Interviewer: The target is an esterase family protein from Paenibacillus. Its structure with each binder is computed, and so is every verdict on binding, which is read from those models and not from a measurement.
Target sequence: MARQRPIIQLIQQSVLSPALRVFLSIGELETDNSDFNQIAYEHVVQVRQTLIAAGVPESRIRFDFITGGTHHESTWSPLFPEAHRWLLQP
Starting binder: ALHIFARNPEDEDEDEDEDEDYIFRRRYFVLPLDPYYFLGGGFDFTEEKVNRFFNSLDKIADSYTDPELKKSFEKMVKISRKNALKLLKILNQ

Modelled complex:
Amino acid sequence: MARQRPIIQLIQQSVLSPALRVFLSIGELETDNSDFNQIAYEHVVQVRQTLIAAGVPESRIRFDFITGGTHHESTWSPLFPEAHRWLLQP
Amino acid sequence: ALHIFARNPEDEDEDEDEDEDYIFRRRYFVLPLDPYYFLGGGFDFTEEKVNRFFNSLDKIADSYTDPELKKSFEKMVKISRKNALKLLKILNQ
């Protein structure tokens, strides 16, 4: 039986600052199975909605869908400096 | 991987010796989830994978030329690694 999505539960059980900044990302091609890739995408969308419900303003949540992105460092290397810059904004 | 990068600027001063269980919610949090996580094969978030991921982030820090930005990125990586390892212990129970 599939386990509940623990990161969702963790967010729901937490008190989150409204000053929190969150950068979310997911690659289009994380696996060789398109159904699994859709599940991963839907998981990120659910995380975003859960953060909003927990009180994080939408303007402080950035979501990047990486067209062509894979589960590999070549996708992550250009992404992470962008995430860092996003997080440093007041 | 699902990458969740979070920062709470109001809690920057608390990261020096923080050991509390909820610290990733008040601090940097990066979670490199395997997309196969939900398919009944279990959570593939091992200590080896966490360290490999964060070691690749350390390499990215080497590309920074501004020393203040480099220090800021390294702090993010340090805190995020600590929080990911704590989360790994929680999820493996």
The first mutant carries S72N, in the binder's second helix. How does it fare?

Designer: It is predicted to be harmless, no better or worse than the incumbent, which stays as it is. S72 hydrogen-bonds to the target's H84. N72 keeps that bond and also packs against H84. Both side chains are small and polar, which probably explains why either one serves.

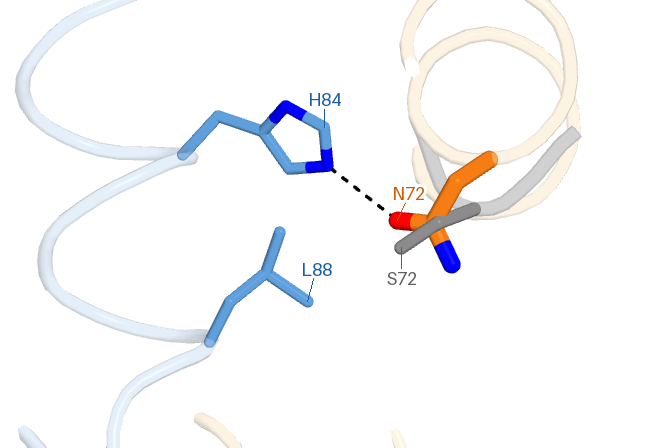
S72N beside the target's H84 and L88, with the old side chain gray, the new one orange and the target's residues blue. In every panel, a dashed line is a polar contact in that particular model; some don't hold up in repeat predictions, and the text doesn't count them.

Interviewer: Next come three replacements together: E10R in a loop, Y28L in the second strand and Y64K in the loop between the helices.

Designer: The modelled interaction gets weaker, so the incumbent stays. R10 still rests on the target's A19, as E10 does, and L28 gains packing on the target's L87. Y64 is the one that loses ground: it packs on and hydrogen-bonds to the target's H84, whereas K64 only grazes P81. Losing an aromatic, polar partner for H84 may be the cost, but the three changes are not separated.

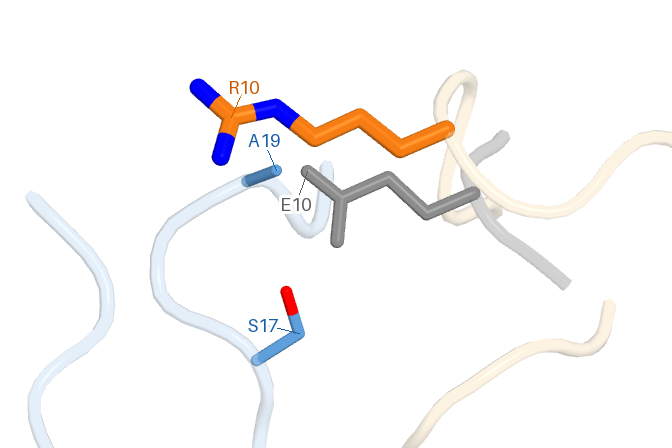
E10R near the target's S17 and A19.

Interviewer: The next mutant combines H3W and A6W, both in the first strand, with F24M in a loop.

Designer: Together they are predicted to be harmless, and the incumbent is kept. W3 retains the backbone pairing with the target's S25 but loses H3's side-chain hydrogen bonds to S25 and W76 and its packing on W76 and F80. W6 gains greasy contacts with L16, L20, V22 and L51 of the target, and M24 adds I11 and S14 to F24's contact with L10. The new contacts may offset the lost ones.

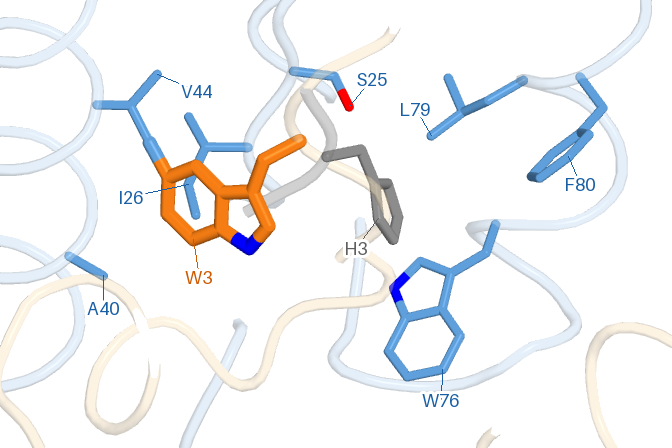
H3W with the target's S25, I26, A40, V44, W76, L79 and F80.

Interviewer: And R25D, a loop replacement that reverses a charge?

Designer: Binding is predicted to hold steady, with the incumbent unchanged. R25 has no lasting contact with the target, and D25 only brushes V15. With so little touching at this position, the charge probably matters little.

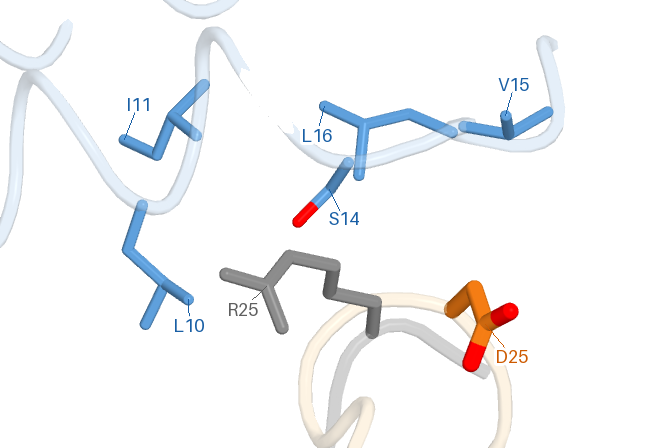
R25D near the target's L10, I11, S14, V15 and L16.

Interviewer: What about G42D, in the glycine-rich loop?

Designer: This one is also predicted to be harmless, so it is not carried forward. Neither G42 nor D42 has a steady contact with the target, which fits the lack of effect.

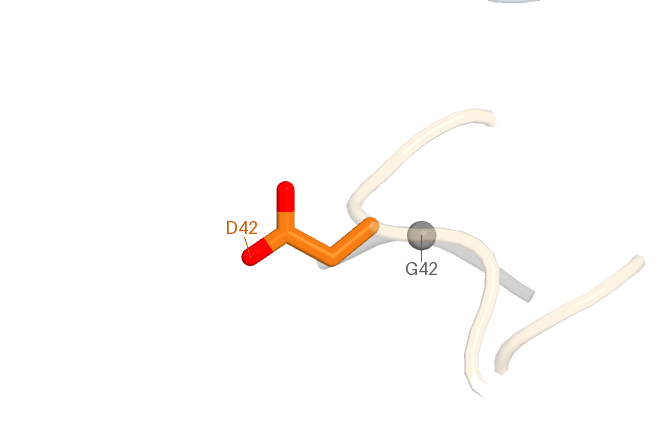
G42D in the binder's loop, with no target residue close enough to be drawn.

Interviewer: Then P9D, E10W and P35Y, three loop replacements in one mutant.

Designer: The prediction is neutral, and the incumbent stays. P9 and E10 both pack on the target's A19, and P35 packs on E30 and T31. All three replacements lose those contacts. Since the loss costs nothing overall, these look like dispensable contacts.

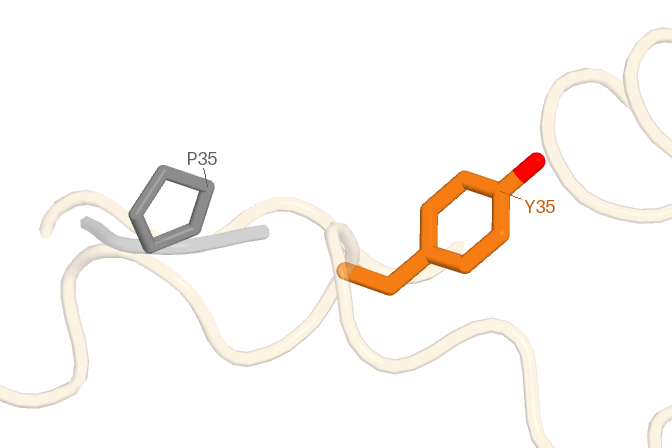
P35Y, with the old binder laid onto the new pose and no target residue close enough to be drawn.

Interviewer: The next mutant has L2K and R7K in the first strand and L69G in the second helix.

Designer: It is predicted to be severely harmful, and the incumbent is retained. L2 packs on the target's V44. R7 pairs with R21 through its backbone, while its side chain hydrogen-bonds to the backbone of L87 and packs on L87 and L88. L69 lies loosely near H84 and L88. The model no longer places the mutant reliably, so its new contacts can't be read. A charge at position 2, against greasy V44, is a plausible problem, but nothing here isolates it.

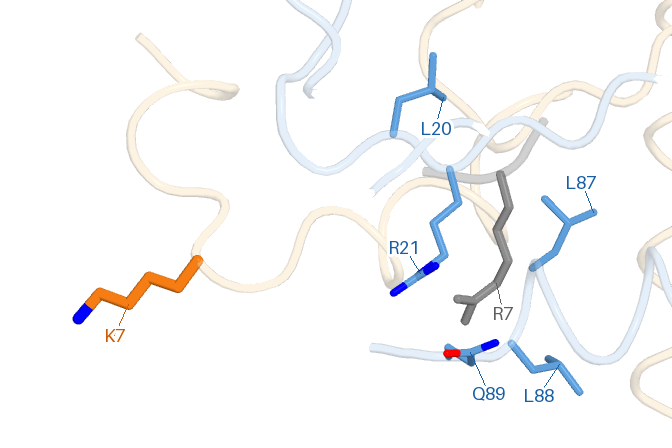
R7K laid onto the earlier design's pose, with the target's L20, R21, L87, L88 and Q89.

Interviewer: F38A trims a loop aromatic down to a methyl group. What does that do?

Designer: It is predicted to be harmless, so F38 remains in the incumbent. F38 packs on the target's H43. A38 still does, and its backbone gains a hydrogen bond to R5. That new bond may make up for the smaller side chain.

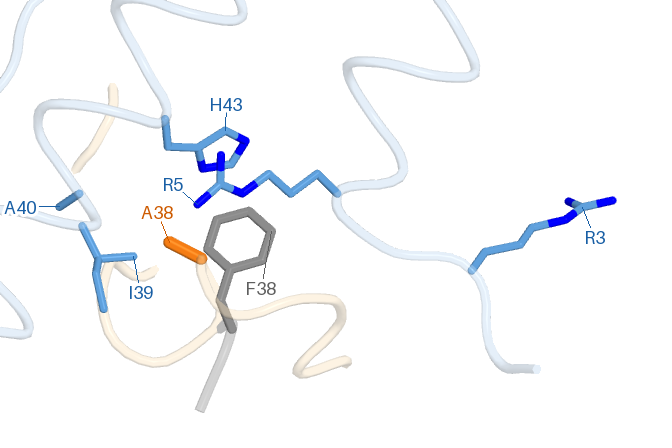
F38A with the target's R3, R5, I39, A40 and H43.

Interviewer: Now L2F in the first strand, R25K in a loop and F29M in the second strand.

Designer: No real change is predicted, and the incumbent stands. F2 keeps L2's packing on the target's V44 and adds H43 and V47. Positions 25 and 29 have no steady contact before or after. A larger greasy side chain seems to be tolerated at position 2, though the extra contacts bring no predicted gain.

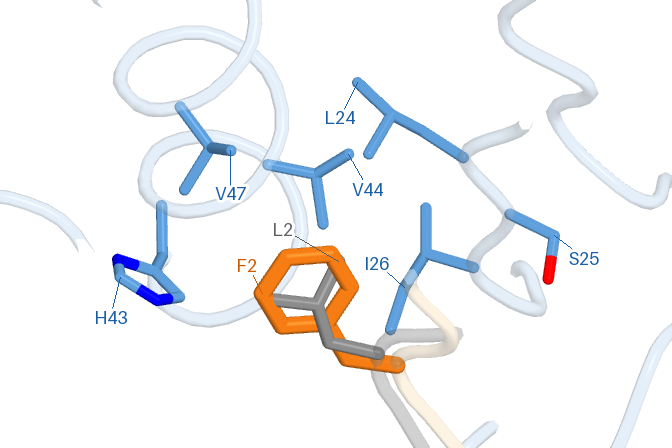
L2F with the target's L24, S25, I26, H43, V44 and V47.

Interviewer: F24I swaps one greasy loop residue for another. What is the result?

Designer: It is predicted to be harmless, and the incumbent keeps F24. F24 packs on the target's L10, and I24 reaches I11 and L16 as well. The patch is greasy, so it probably accepts either shape.

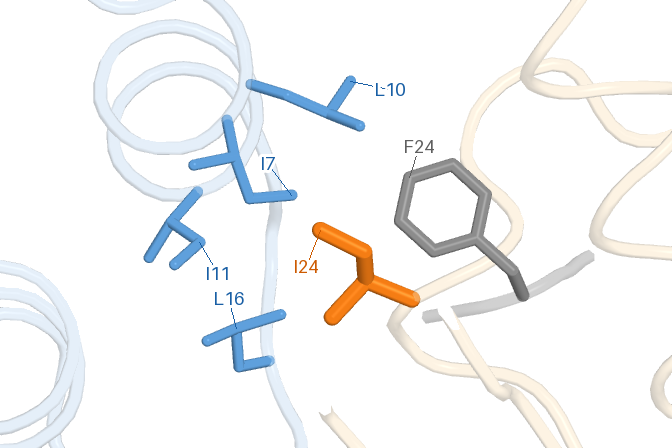
F24I with the target's I7, L10, I11 and L16.

Interviewer: The next mutant joins F5I in the first strand with D34N and G41D in loops.

Designer: It is predicted to improve binding, and all three replacements are carried forward in a new incumbent. I5 keeps the backbone pairing with the target's F23 and the packing on F23, F80 and L87, but gives up A83. D34 only grazes H71, and N34 has no steady contact. Position 41 touches nothing before or after. The contacts don't explain the gain, and it can't be assigned to any one replacement.

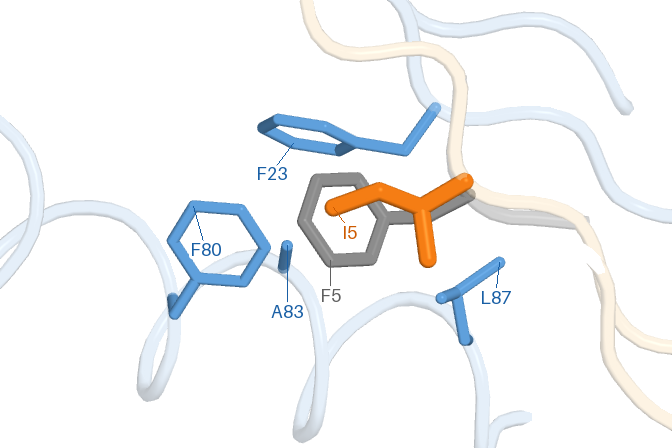
F5I with the target's F23, F80, A83 and L87.

Interviewer: Against that incumbent, what do F53M in the first helix and F73R and M76R in the second do?

Designer: They are predicted to be severely harmful, so none is kept. F53 packs on the target's W76 and F80. F73 packs on F80 and H84 and makes a backbone hydrogen bond to H84, where M76 packs too. The mutant has no trustworthy placement, so its contacts can't be compared. Two added positive charges among greasy and aromatic neighbors are a likely cause, but the three changes come as a set.

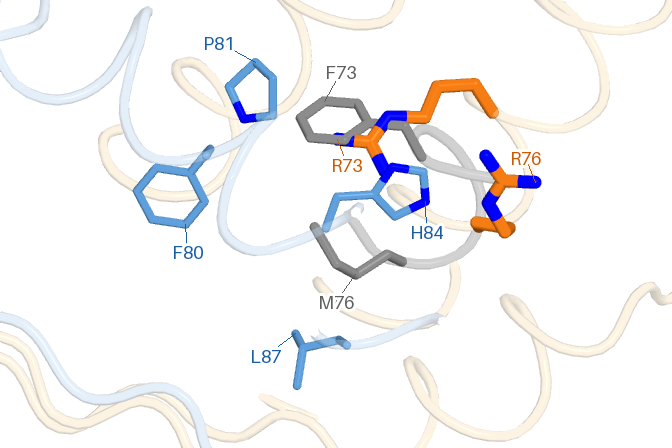
F73R and M76R laid onto the earlier design's pose, with the target's F80, P81, H84 and L87.

Interviewer: P32H is a single replacement in the second strand. How does it do?

Designer: The modelled interaction gets stronger, and H32 joins the incumbent. P32 has no steady contact, whereas H32 packs on the target's W76. A1 also gains W76, and F43 gains I7. In exchange, H3 loses its side-chain hydrogen bond to S25, Y37 its packing on P6, and F53 its packing on W76. One aromatic ring resting on another probably outweighs those losses.

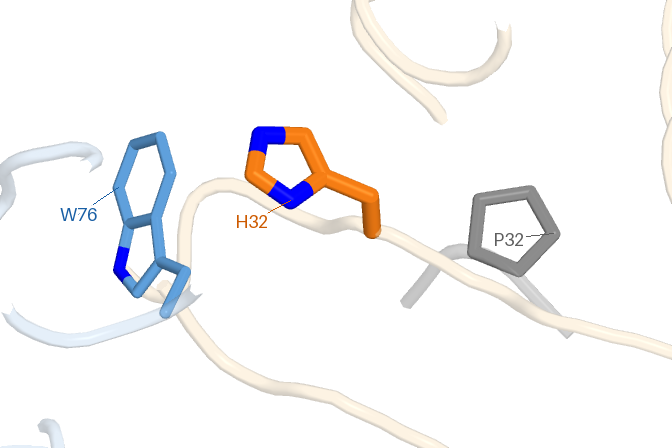
P32H with the target's W76, the old binder laid onto the new pose.

Interviewer: The next mutant has R25N and F38L in loops and F54H in the first helix.

Designer: It is predicted to impair binding, and the incumbent stays. Yet the contacts grow: N25 hydrogen-bonds to the backbone of the target's V15 and S17 and packs on L16, while L38 keeps H43 and adds R5, I39 and A40. Position 54 has no steady contact either way. Nothing in the contacts accounts for the loss.

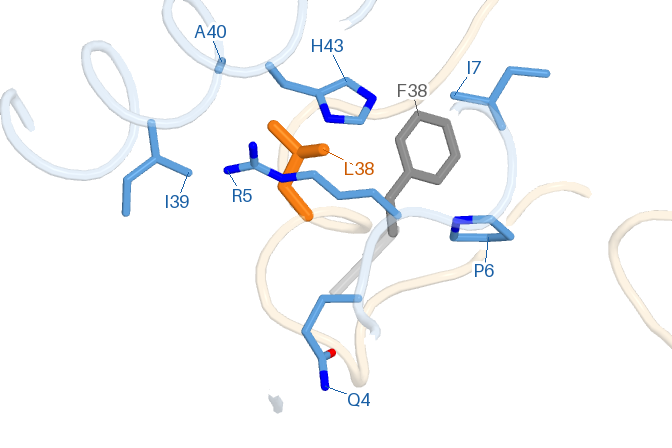
F38L with the target's Q4, R5, P6, I7, I39, A40 and H43.

Interviewer: R25N returns, now with L39F in a loop and K49E in the first helix.

Designer: Binding is again predicted to weaken, leaving the incumbent in place. N25 makes the same hydrogen bonds to the target and packs on L16 and S17. F39 packs on F36 and I39, where L39 has no steady contact. Position 49 touches nothing in either version. Here too, added contacts accompany a worse result, for no visible reason.

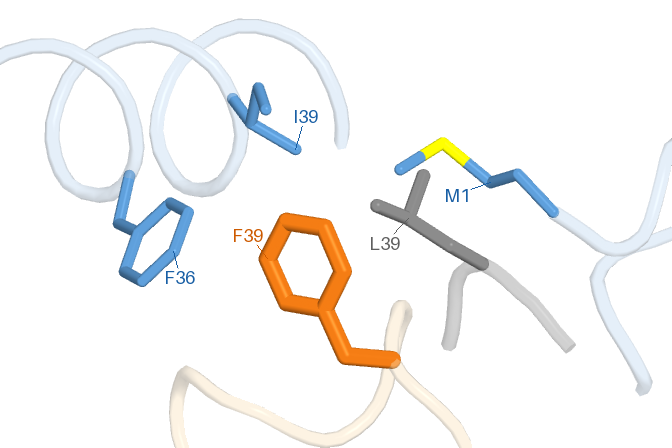
L39F with the target's M1, F36 and I39, the old binder laid onto the new pose.

Interviewer: What does F43P, a lone loop replacement, do?

Designer: It is predicted to be harmful, so F43 stays. F43 packs on the target's I7 and L10, and P43 has no steady contact. H3 regains its side-chain hydrogen bond to S25, but that doesn't rescue the mutant. Losing a large greasy side chain from a greasy patch is the likely reason.

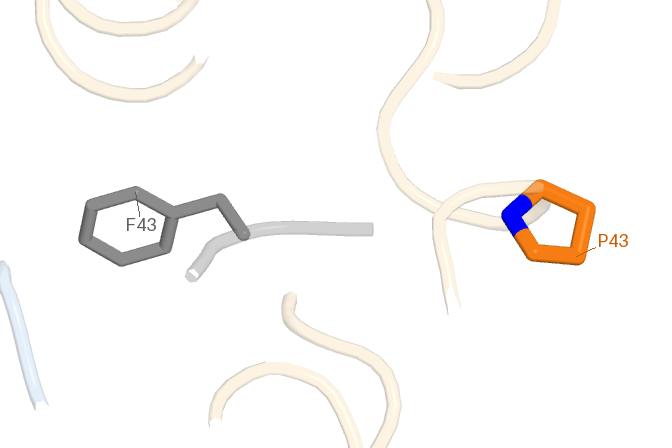
F43P, with the old binder laid onto the new pose and no target residue close enough to be drawn.

Interviewer: Then R25N, L39F and F54H together?

Designer: This mutant is predicted to bind less well than the incumbent, which is unchanged. N25 and F39 gain much the same contacts with the target as before, and position 54 still has none. F43 loses its packing on I7, which may contribute.

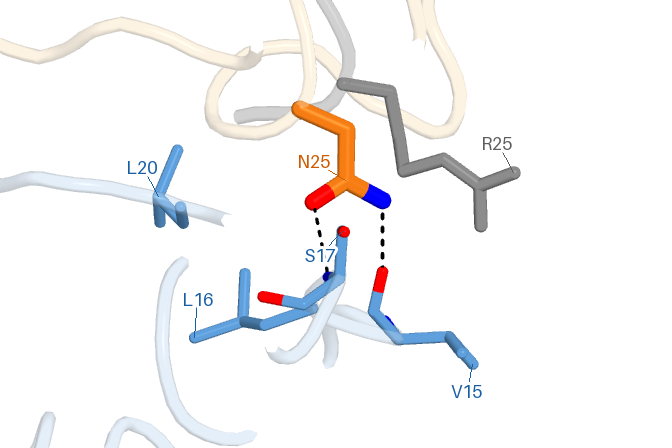
R25N with the target's V15, L16, S17 and L20.

Interviewer: And I4V in the first strand, Y36A in a loop and F73A in the second helix?

Designer: The modelled interaction weakens, and the incumbent is kept. I4 packs on the target's I7 and L24, but V4 only skims V22 and F23. Y36 packs on T31 and F36, and A36 touches neither. A73 keeps F73's contacts with F80 and H84. The smaller side chains at 4 and 36 probably leave gaps, though their shares can't be separated.

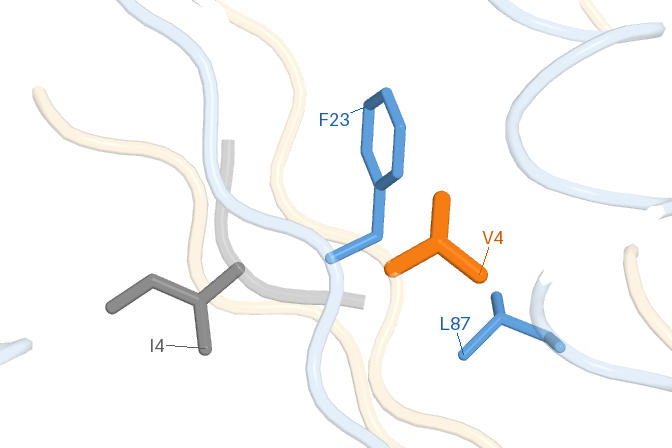
I4V with the target's F23 and L87, the old binder laid onto the new pose.

Interviewer: Which design comes out best overall?

Designer: The incumbent with F5I, D34N, G41D and P32H. Its predicted binding is far stronger than the starting design's, and its modelled interface is confident.
Final binder: ALHIIARNPEDEDEDEDEDEDYIFRRRYFVLHLNPYYFLGDGFDFTEEKVNRFFNSLDKIADSYTDPELKKSFEKMVKISRKNALKLLKILNQ

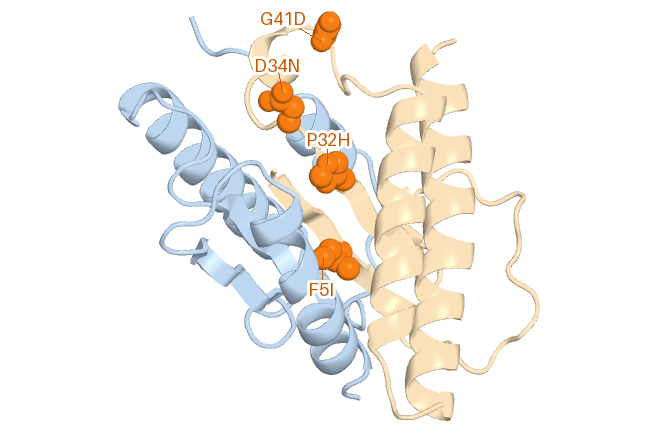
The whole final complex, with the target pale blue, the binder pale orange and the changed side chains as orange spheres.

Interviewer: So what does this target want from a binder?

Designer: The predictions favor a greasy first strand that pairs through its backbone with the target's R21, F23 and S25. Position 2 suits leucine or phenylalanine, position 4 probably wants isoleucine's bulk, and isoleucine at 5 belongs to a mutant that gains. An aromatic at 32 to meet W76 has the clearest support, because P32H is tested alone.

Loop positions 24 and 43 face the greasy patch around I7 and L10. Position 24 accepts several greasy side chains, while 43 favors phenylalanine over proline. Around H84, the models favor Y64, a small polar residue at 72, and uncharged side chains at 73 and 76.

The predictions warn against lysine at 2 and arginine at 73 and 76, though each appears only in a combination. Asparagine at 25 is also suspect: it is in three weaker mutants, never alone, while aspartate alone is harmless there. Extra contacts by themselves are no guide, since several mutants gain them without any predicted benefit.